# Shaping a nanobody against flagellar FliJ

The starting design is a 114-residue nanobody that sits against a mostly helical surface of the flagellar protein FliJ.

Target sequence: MKYTQKQIDKFNRQKYITELEKISKNLFRMLRDENVCSQSFMVKFEELKKKFDTKEVVQLDSEYHQELKVYIERLYTQTCAVELFSDKALNDIRDAEMSNLNRLQKLKNATSYKKDKHKSKHKHEDWG

Starting nanobody: QVQLQESGGGLVQAGGSLRLSCAASGSLSRLKVMGWYRQAPGKQREFVAISGNEYILYAGSVKGRFTISRDNAKNTVYLQMNSLEPEDTAVYYCNVKTVSGNYWGQGTQVTVSA

Predicted structure:
């Protein structure tokens, strides 16, 4: 190998953050789309969780990324609270989690504002 | 490919306490949810308490009386049950959900006498 351990760790951190953001974007889209049924939701969620679990766990410096990780775990834990995941269970999760989605969007915007201070005064961000 | 070993059940008088343990071995994922369900005679199995890596959830009927905890080094989940009442009488099942599987213990009997 031609890379130092420090370089390998940096590369792994970026891959982890990339997958974390990808799974979060997909989950948020499905939660907001009332036409997504419980079966479709769980099939996709299980697939995304399985892919994410293959990534090496890394320390997250950003409050936004720390909160995304917690949110994914809370969402998964709630799906495990029933033996049979139904449309009612999915809608109960949607009702309980909408305020958390709004909070995460505010946190994302605050992080992006610092990064983008010299690029643009008018940036619009979308959850999906 | 995951094996579960439960312990800690038994007979206790109302107001008493018990601590359940469940040790998991085998092919565990980093993302896992561990916890406890219970089934009283003639009733459907119901959720009691579950612990994800970052979140704990309790059934309303046990909140404030039961405490779930994990020892990740031993892959073991515990349920501390305080202020037990006869309605807590059931077979308690350990459950571990991984990203690719859902595993159940054999169950341990908890009996709370008046």
């Amino acid at each position: 190998m031609k890379y130092t351990q420090k370089q390998i760790d940096k590369f792994n951190r970026q891959k982890y953050i990339t997958e974390l953001e990808k799974i979060s974007k997909n989950l948020f889209r499905m939660l907001r789309d009332e036409n997504v049924c419980s079966q479709s939701f769980m099939v996709k969620f299980e697939e995304l969780k399985k892919k994410f679990d293959t990534k090496e766990v890394v320390q997250l410096d950003s409050e936004y990324h720390q909160e995304l990780k917690v949110y994914i775990e809370r969402l998964y834990t709630q799906t495990c609270a029933v033996e049979l995941f139904s449309d009612k269970a999915l809608n109960d999760i949607r009702d309980a989690e909408m305020s958390n989605l709004n909070r995460l969007q505010k946190l994302k915007n605050a992080t992006s504002y610092k990064k983008d201070k010299h690029k643009s005064k008018h940036k619009h961000e979308d959850w999906g | 490919q995951v094996q579960l070993q439960e312990s800690g059940g038994g007979l206790v008088q109302a107001g008493g306490s018990l601590r359940l343990s469940c040790a998991a071995s085998g092919s565990l994922s980093r993302l896992k949810v561990m916890g406890w369900y219970r089934q009283a005679p003639g009733k459907q199995r119901e959720f009691v308490a579950i612990s994800g890596n970052e979140y704990i959830l309790y059934a309303g009927s046990v909140k404030g009386r039961f405490t779930i905890s994990r020892d990740n080094a031993k892959n073991t989940v515990y349920l501390q049950m305080n202020s037990l009442e006869p309605e807590d009488t059931a077979v308690y099942y350990c459950n571990v959900k991984t990203v690719s599987g859902n595993y159940w213990g054999q169950g341990t009997q908890v009996t709370v006498s008046a």

All structures and binding effects here are computed predictions, not experimental results. Numbering runs sequentially along each chain, without an antibody scheme.

The binder's CDR1 reaches target K49, D53 and Y76, its CDR2 lies along target residues K69 to A81, and its CDR3 spans target K49 and C80. Framework residues Y37, R45 and W104 meet the target at C80 and E83.

## Trial 1

Binder R30, in CDR1, hydrogen-bonds to target D53 and the backbone of target K55. What does R30→Y do?

The replacement is predicted to strengthen binding and becomes the current lead. Y30 packs against target K50 and D53 and hydrogen-bonds to D53. The pose also shifts: binder L31 leaves target D53, while binder K32 gains a salt bridge to target E46. The benefit may partly reflect this repositioning.

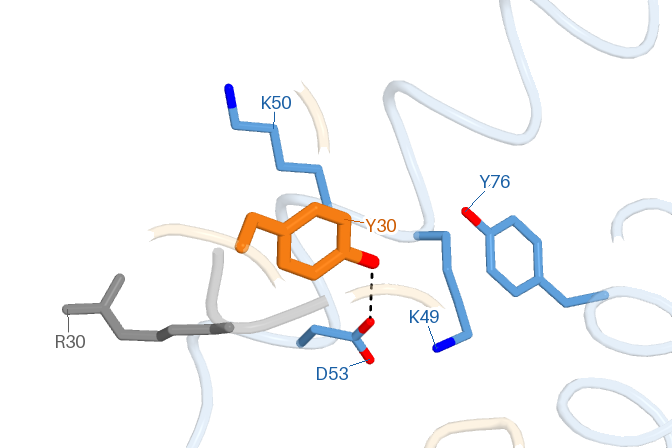
R30→Y near target K50 and D53, with the old binder overlaid on the new pose (old side chain gray, new orange, target blue). In every panel, a dashed line is a polar contact in that particular model; the text follows the consensus of the predictions, so the two can differ.

## Trial 2

In CDR2, binder E54 touches target V57 and forms a salt bridge with target K69. How does E54→L fare?

Predicted affinity falls, so E54 stays. Leucine rests against target K69 and E73, but this packing apparently cannot repay the lost charge pair.

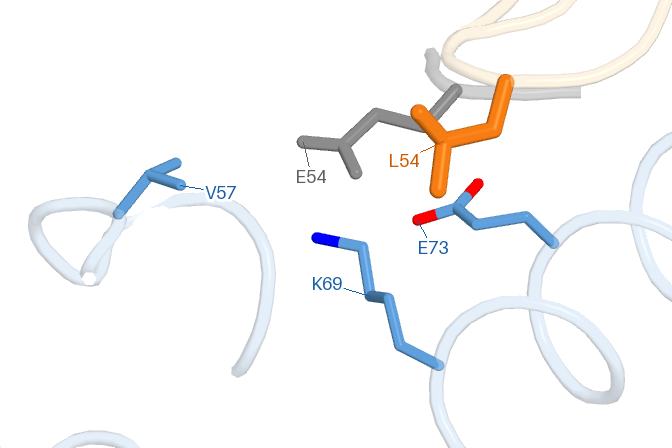
E54→L with target V57, K69 and E73.

## Trial 3

Binder Y30 lies against target K50 and hydrogen-bonds to target D53. What follows from Y30→F?

The variant is inferior by the score and is dropped. It cannot be placed reliably on the target. Phenylalanine lacks only the hydroxyl, which suggests that a ring here benefits from a polar tip.

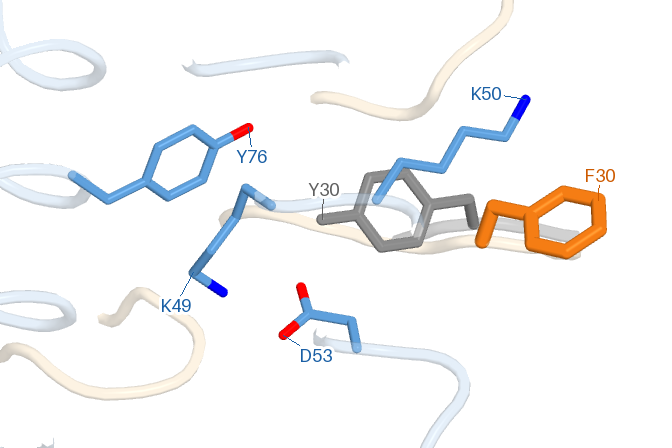
Y30→F overlaid on the earlier pose, near target K50 and D53.

## Trial 4

Binder V33, in CDR1, touches target C80. In CDR2, binder N53 grazes target K49, D53 and E73, and binder E54 pairs with target K69. What happens with V33→A, N53→R and E54→L together?

Predicted affinity rises, and all three enter the current lead. A33 still touches target C80, L54 meets target E73, and R53 forms a salt bridge with target D53, despite the nearby positive charge of target K49. Since E54→L alone is unfavorable, the new bridge is a plausible contributor, but no trial isolates it.

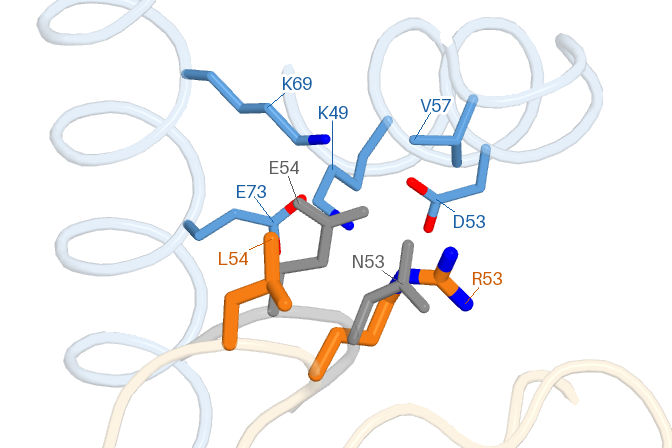
N53→R and E54→L with target K49, D53, K69 and E73.

## Trial 5

Binder Y55, in CDR2, rests on target E73 and R74. What is the effect of Y55→I?

It is predicted to be beneficial and is carried forward. Isoleucine keeps both contacts and adds target T77, while binder L54 now reaches target V70. A compact, branched side chain probably lets the loop fit the helix more closely.

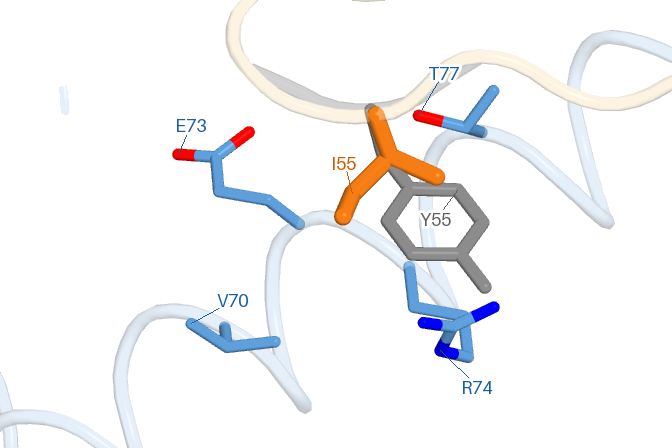
Y55→I with target V70, E73, R74 and T77.

## Trial 6

Binder K97, in CDR3, packs against target C80 and hydrogen-bonds to its backbone. How does K97→R compare?

Arginine is predicted to weaken binding, so lysine remains. R97 keeps these interactions and adds a hydrogen bond to the backbone of target V82, so the contacts do not explain the loss.

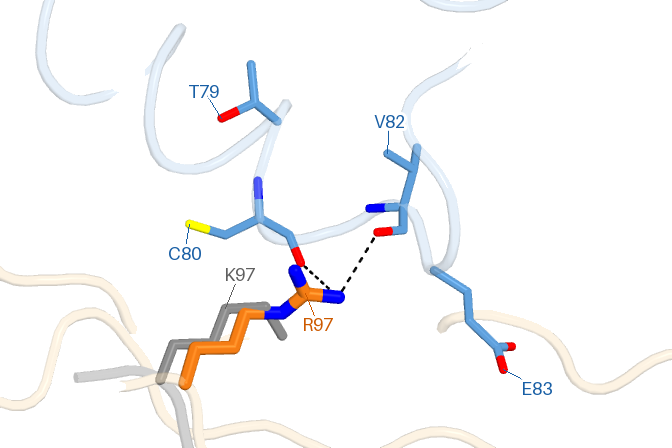
K97→R with target T79, C80, V82 and E83.

## Trial 7

Binder Y30 touches target D53, binder L57 in CDR2 covers target T77 and Q78, and binder K97 holds target C80. What comes of combining Y30→K, L57→W and K97→L?

Predicted affinity falls sharply, and the set is discarded. No dependable pose emerges, and this trial alone cannot divide the blame among the replacements.

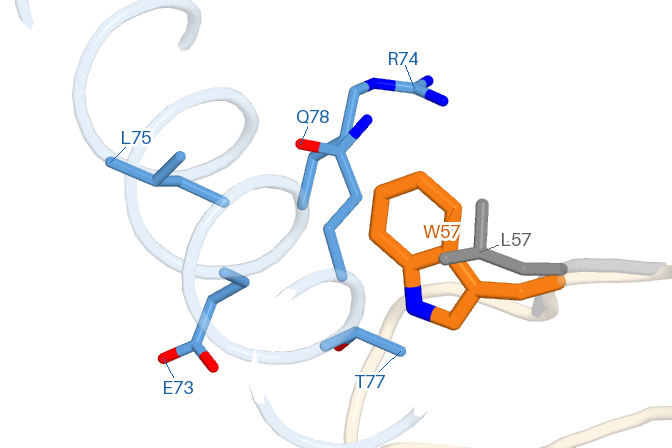
L57→W overlaid on the earlier pose, near target R74, T77 and Q78.

## Trial 8

In the current lead, binder Y30 simply leans on target D53. What does Y30→V change?

It is predicted to be about neutral, and Y30 is retained. Valine makes no lasting target contact, suggesting that the tyrosine, now without its earlier hydrogen bond, contributes little in this setting.

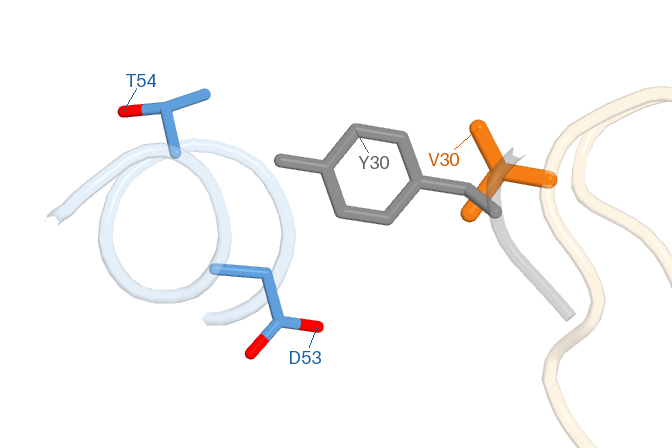
Y30→V with target D53 and T54.

## Trial 9

Binder K32, in CDR1, forms a salt bridge with target E46 and both packs against and hydrogen-bonds to target Y76. How does K32→W perform?

It is inferior by the score and is not kept. Tryptophan touches target E46, K50 and Y76 and hydrogen-bonds to target D53, while binder Y37 and I50 lose target A81. The added surface seems a poor trade for the salt bridge and those contacts.

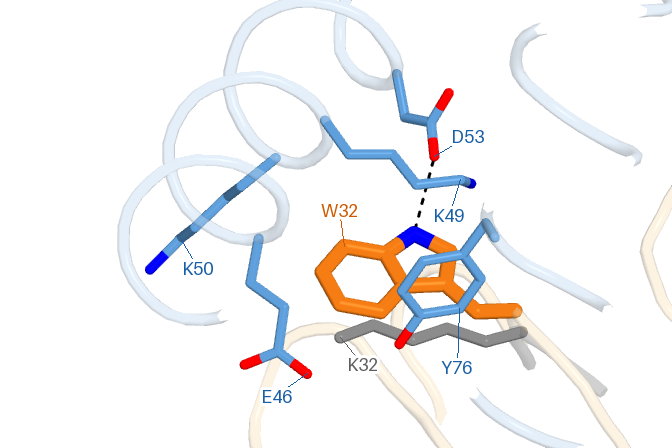
K32→W with target E46, K50, D53 and Y76.

## Trial 10

Within CDR2, binder G52 brushes target T77, binder L54 touches target V70 and E73, and binder L57 meets target T77 and Q78. What do G52→P, L54→T and L57→Y do together?

They are predicted to weaken binding greatly, and the current lead stands. The variant's placement is uncertain. Proline might distort the loop, or tyrosine crowd the helix, but neither is tested alone.

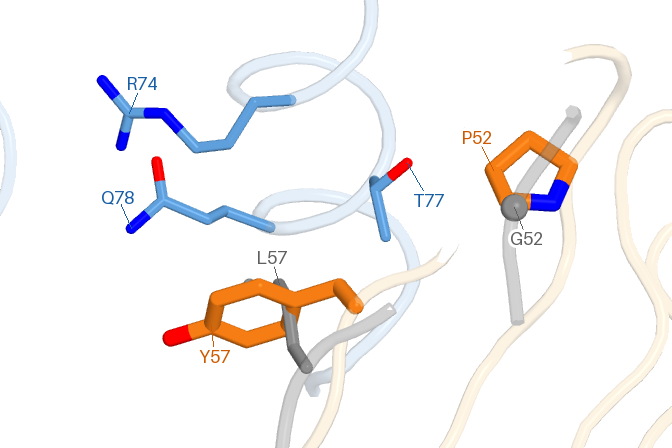
L57→Y and G52→P with target R74, T77 and Q78.

## Trial 11

Binder K97 offers target C80 both packing and a hydrogen bond. What results from K97→L by itself?

The replacement is predicted to be strongly deleterious and is rejected. No trustworthy pose is found, plausibly because leucine's side chain cannot hydrogen-bond to the target backbone. This change could by itself account for the loss in trial 7.

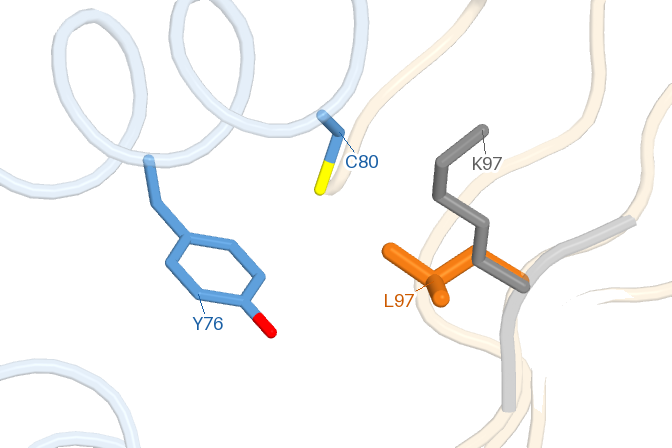
K97→L overlaid on the earlier pose, near target Y76 and C80.

## Trial 12

Binder L54 sits against target V70 and E73. Where does L54→S lead?

Predicted affinity is essentially unchanged, and L54 stays. Serine only skims target E73, so the leucine's packing appears dispensable.

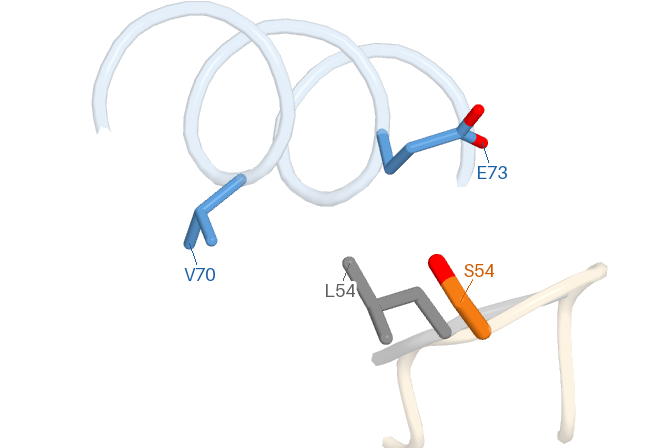
L54→S with target V70 and E73.

## Trial 13

Binder K32 links target E46 and Y76. What happens with K32→P?

Binding is predicted to weaken, so K32 is kept. Proline has no persistent target contact, and binder Y37 and I50 again lose target A81. Both replacements tried here remove the salt bridge, a likely shared cause.

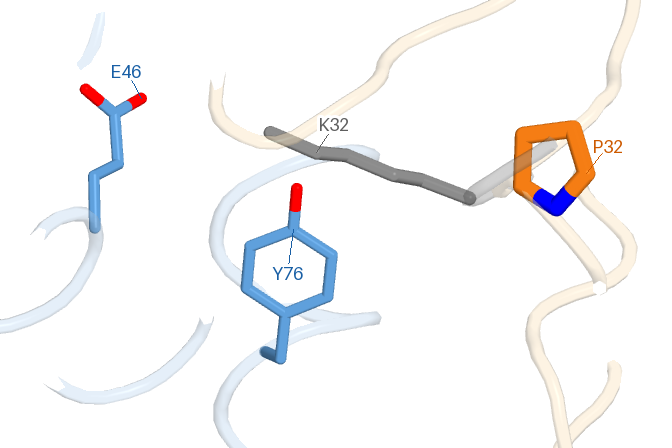
K32→P with target E46 and Y76.

## Trial 14

Binder L54 touches target V70 and E73, its CDR2 neighbor I56 has no stable target partner, and binder L57 touches target T77 and Q78. How do L54→Y, I56→S and L57→I fare together?

The combination is inferior by the score and is set aside. Y54 touches only target E73, S56 remains unengaged, and I57 keeps leucine's partners. Binder I55 trades target T77 for V70, which may matter, though no replacement can be singled out.

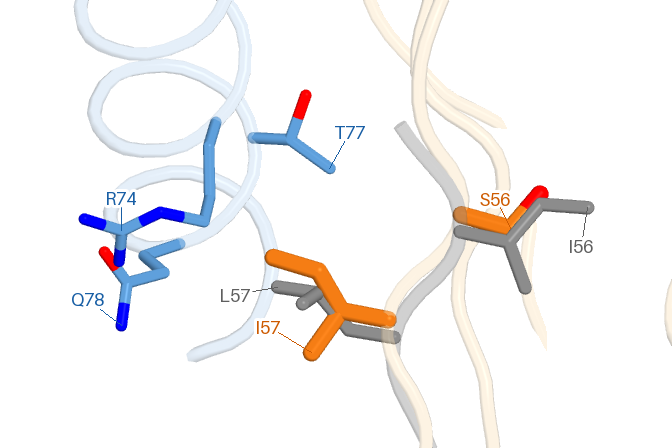
L57→I and I56→S with target R74, T77 and Q78.

## Trial 15

Binder K97 hydrogen-bonds to the backbone of target C80. What does K97→F bring?

Predicted affinity falls steeply, and lysine stays. The complex cannot be modelled with confidence. As with leucine, the loss of a side-chain hydrogen-bond donor is the likely reason.

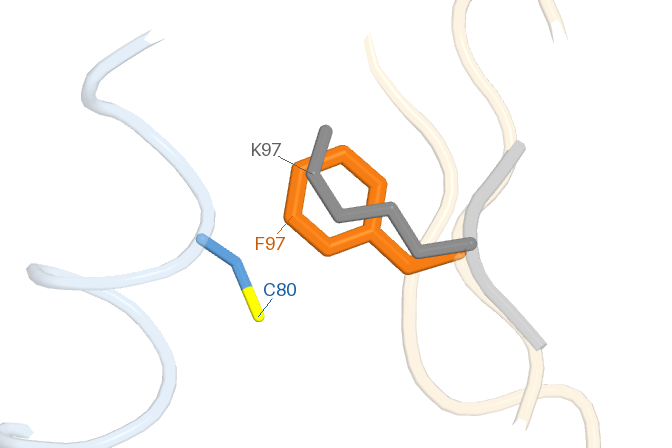
K97→F overlaid on the earlier pose, near target C80.

## What FliJ wants from a binder

The best design comes from trial 5 and carries R30→Y, V33→A, N53→R, E54→L and Y55→I. It is far superior to the start by the score, and its interface is predicted with moderate confidence.

Final nanobody: QVQLQESGGGLVQAGGSLRLSCAASGSLSYLKAMGWYRQAPGKQREFVAISGRLIILYAGSVKGRFTISRDNAKNTVYLQMNSLEPEDTAVYYCNVKTVSGNYWGQGTQVTVSA

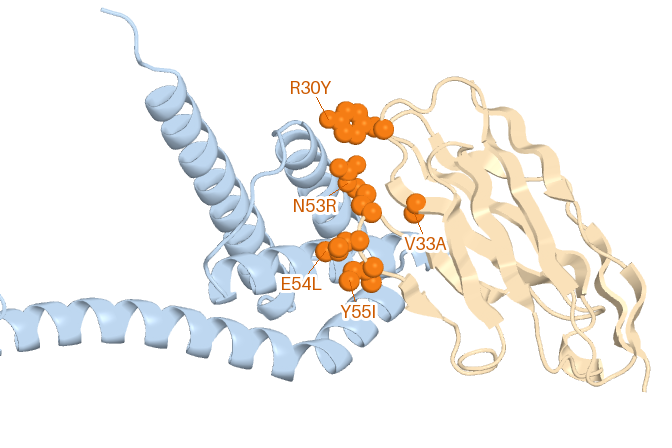
The final complex, with the target pale blue, the binder pale orange and the changed side chains as orange spheres.

The predictions favor two binder lysines: K97 at the backbone of target C80, and K32 between target E46 and Y76. Along the target helix from E73 to Q78, they prefer isoleucine to tyrosine at binder position 55, with L57 packing nearby. Binder A33 and R53 are supported only as part of a group. Framework residues Y37, R45, F47 and W104 contact target C80, A81 and E83, though their importance is untested.

Binder positions 30 and 54 look more forgiving in the final design, accepting valine and serine respectively. The predictions argue most strongly against hydrophobic side chains at binder position 97 and the proline-containing CDR2 combination. They also disfavor arginine at 97, removing the charge at 32 and, in the earlier setting, phenylalanine at 30 or E54→L on its own.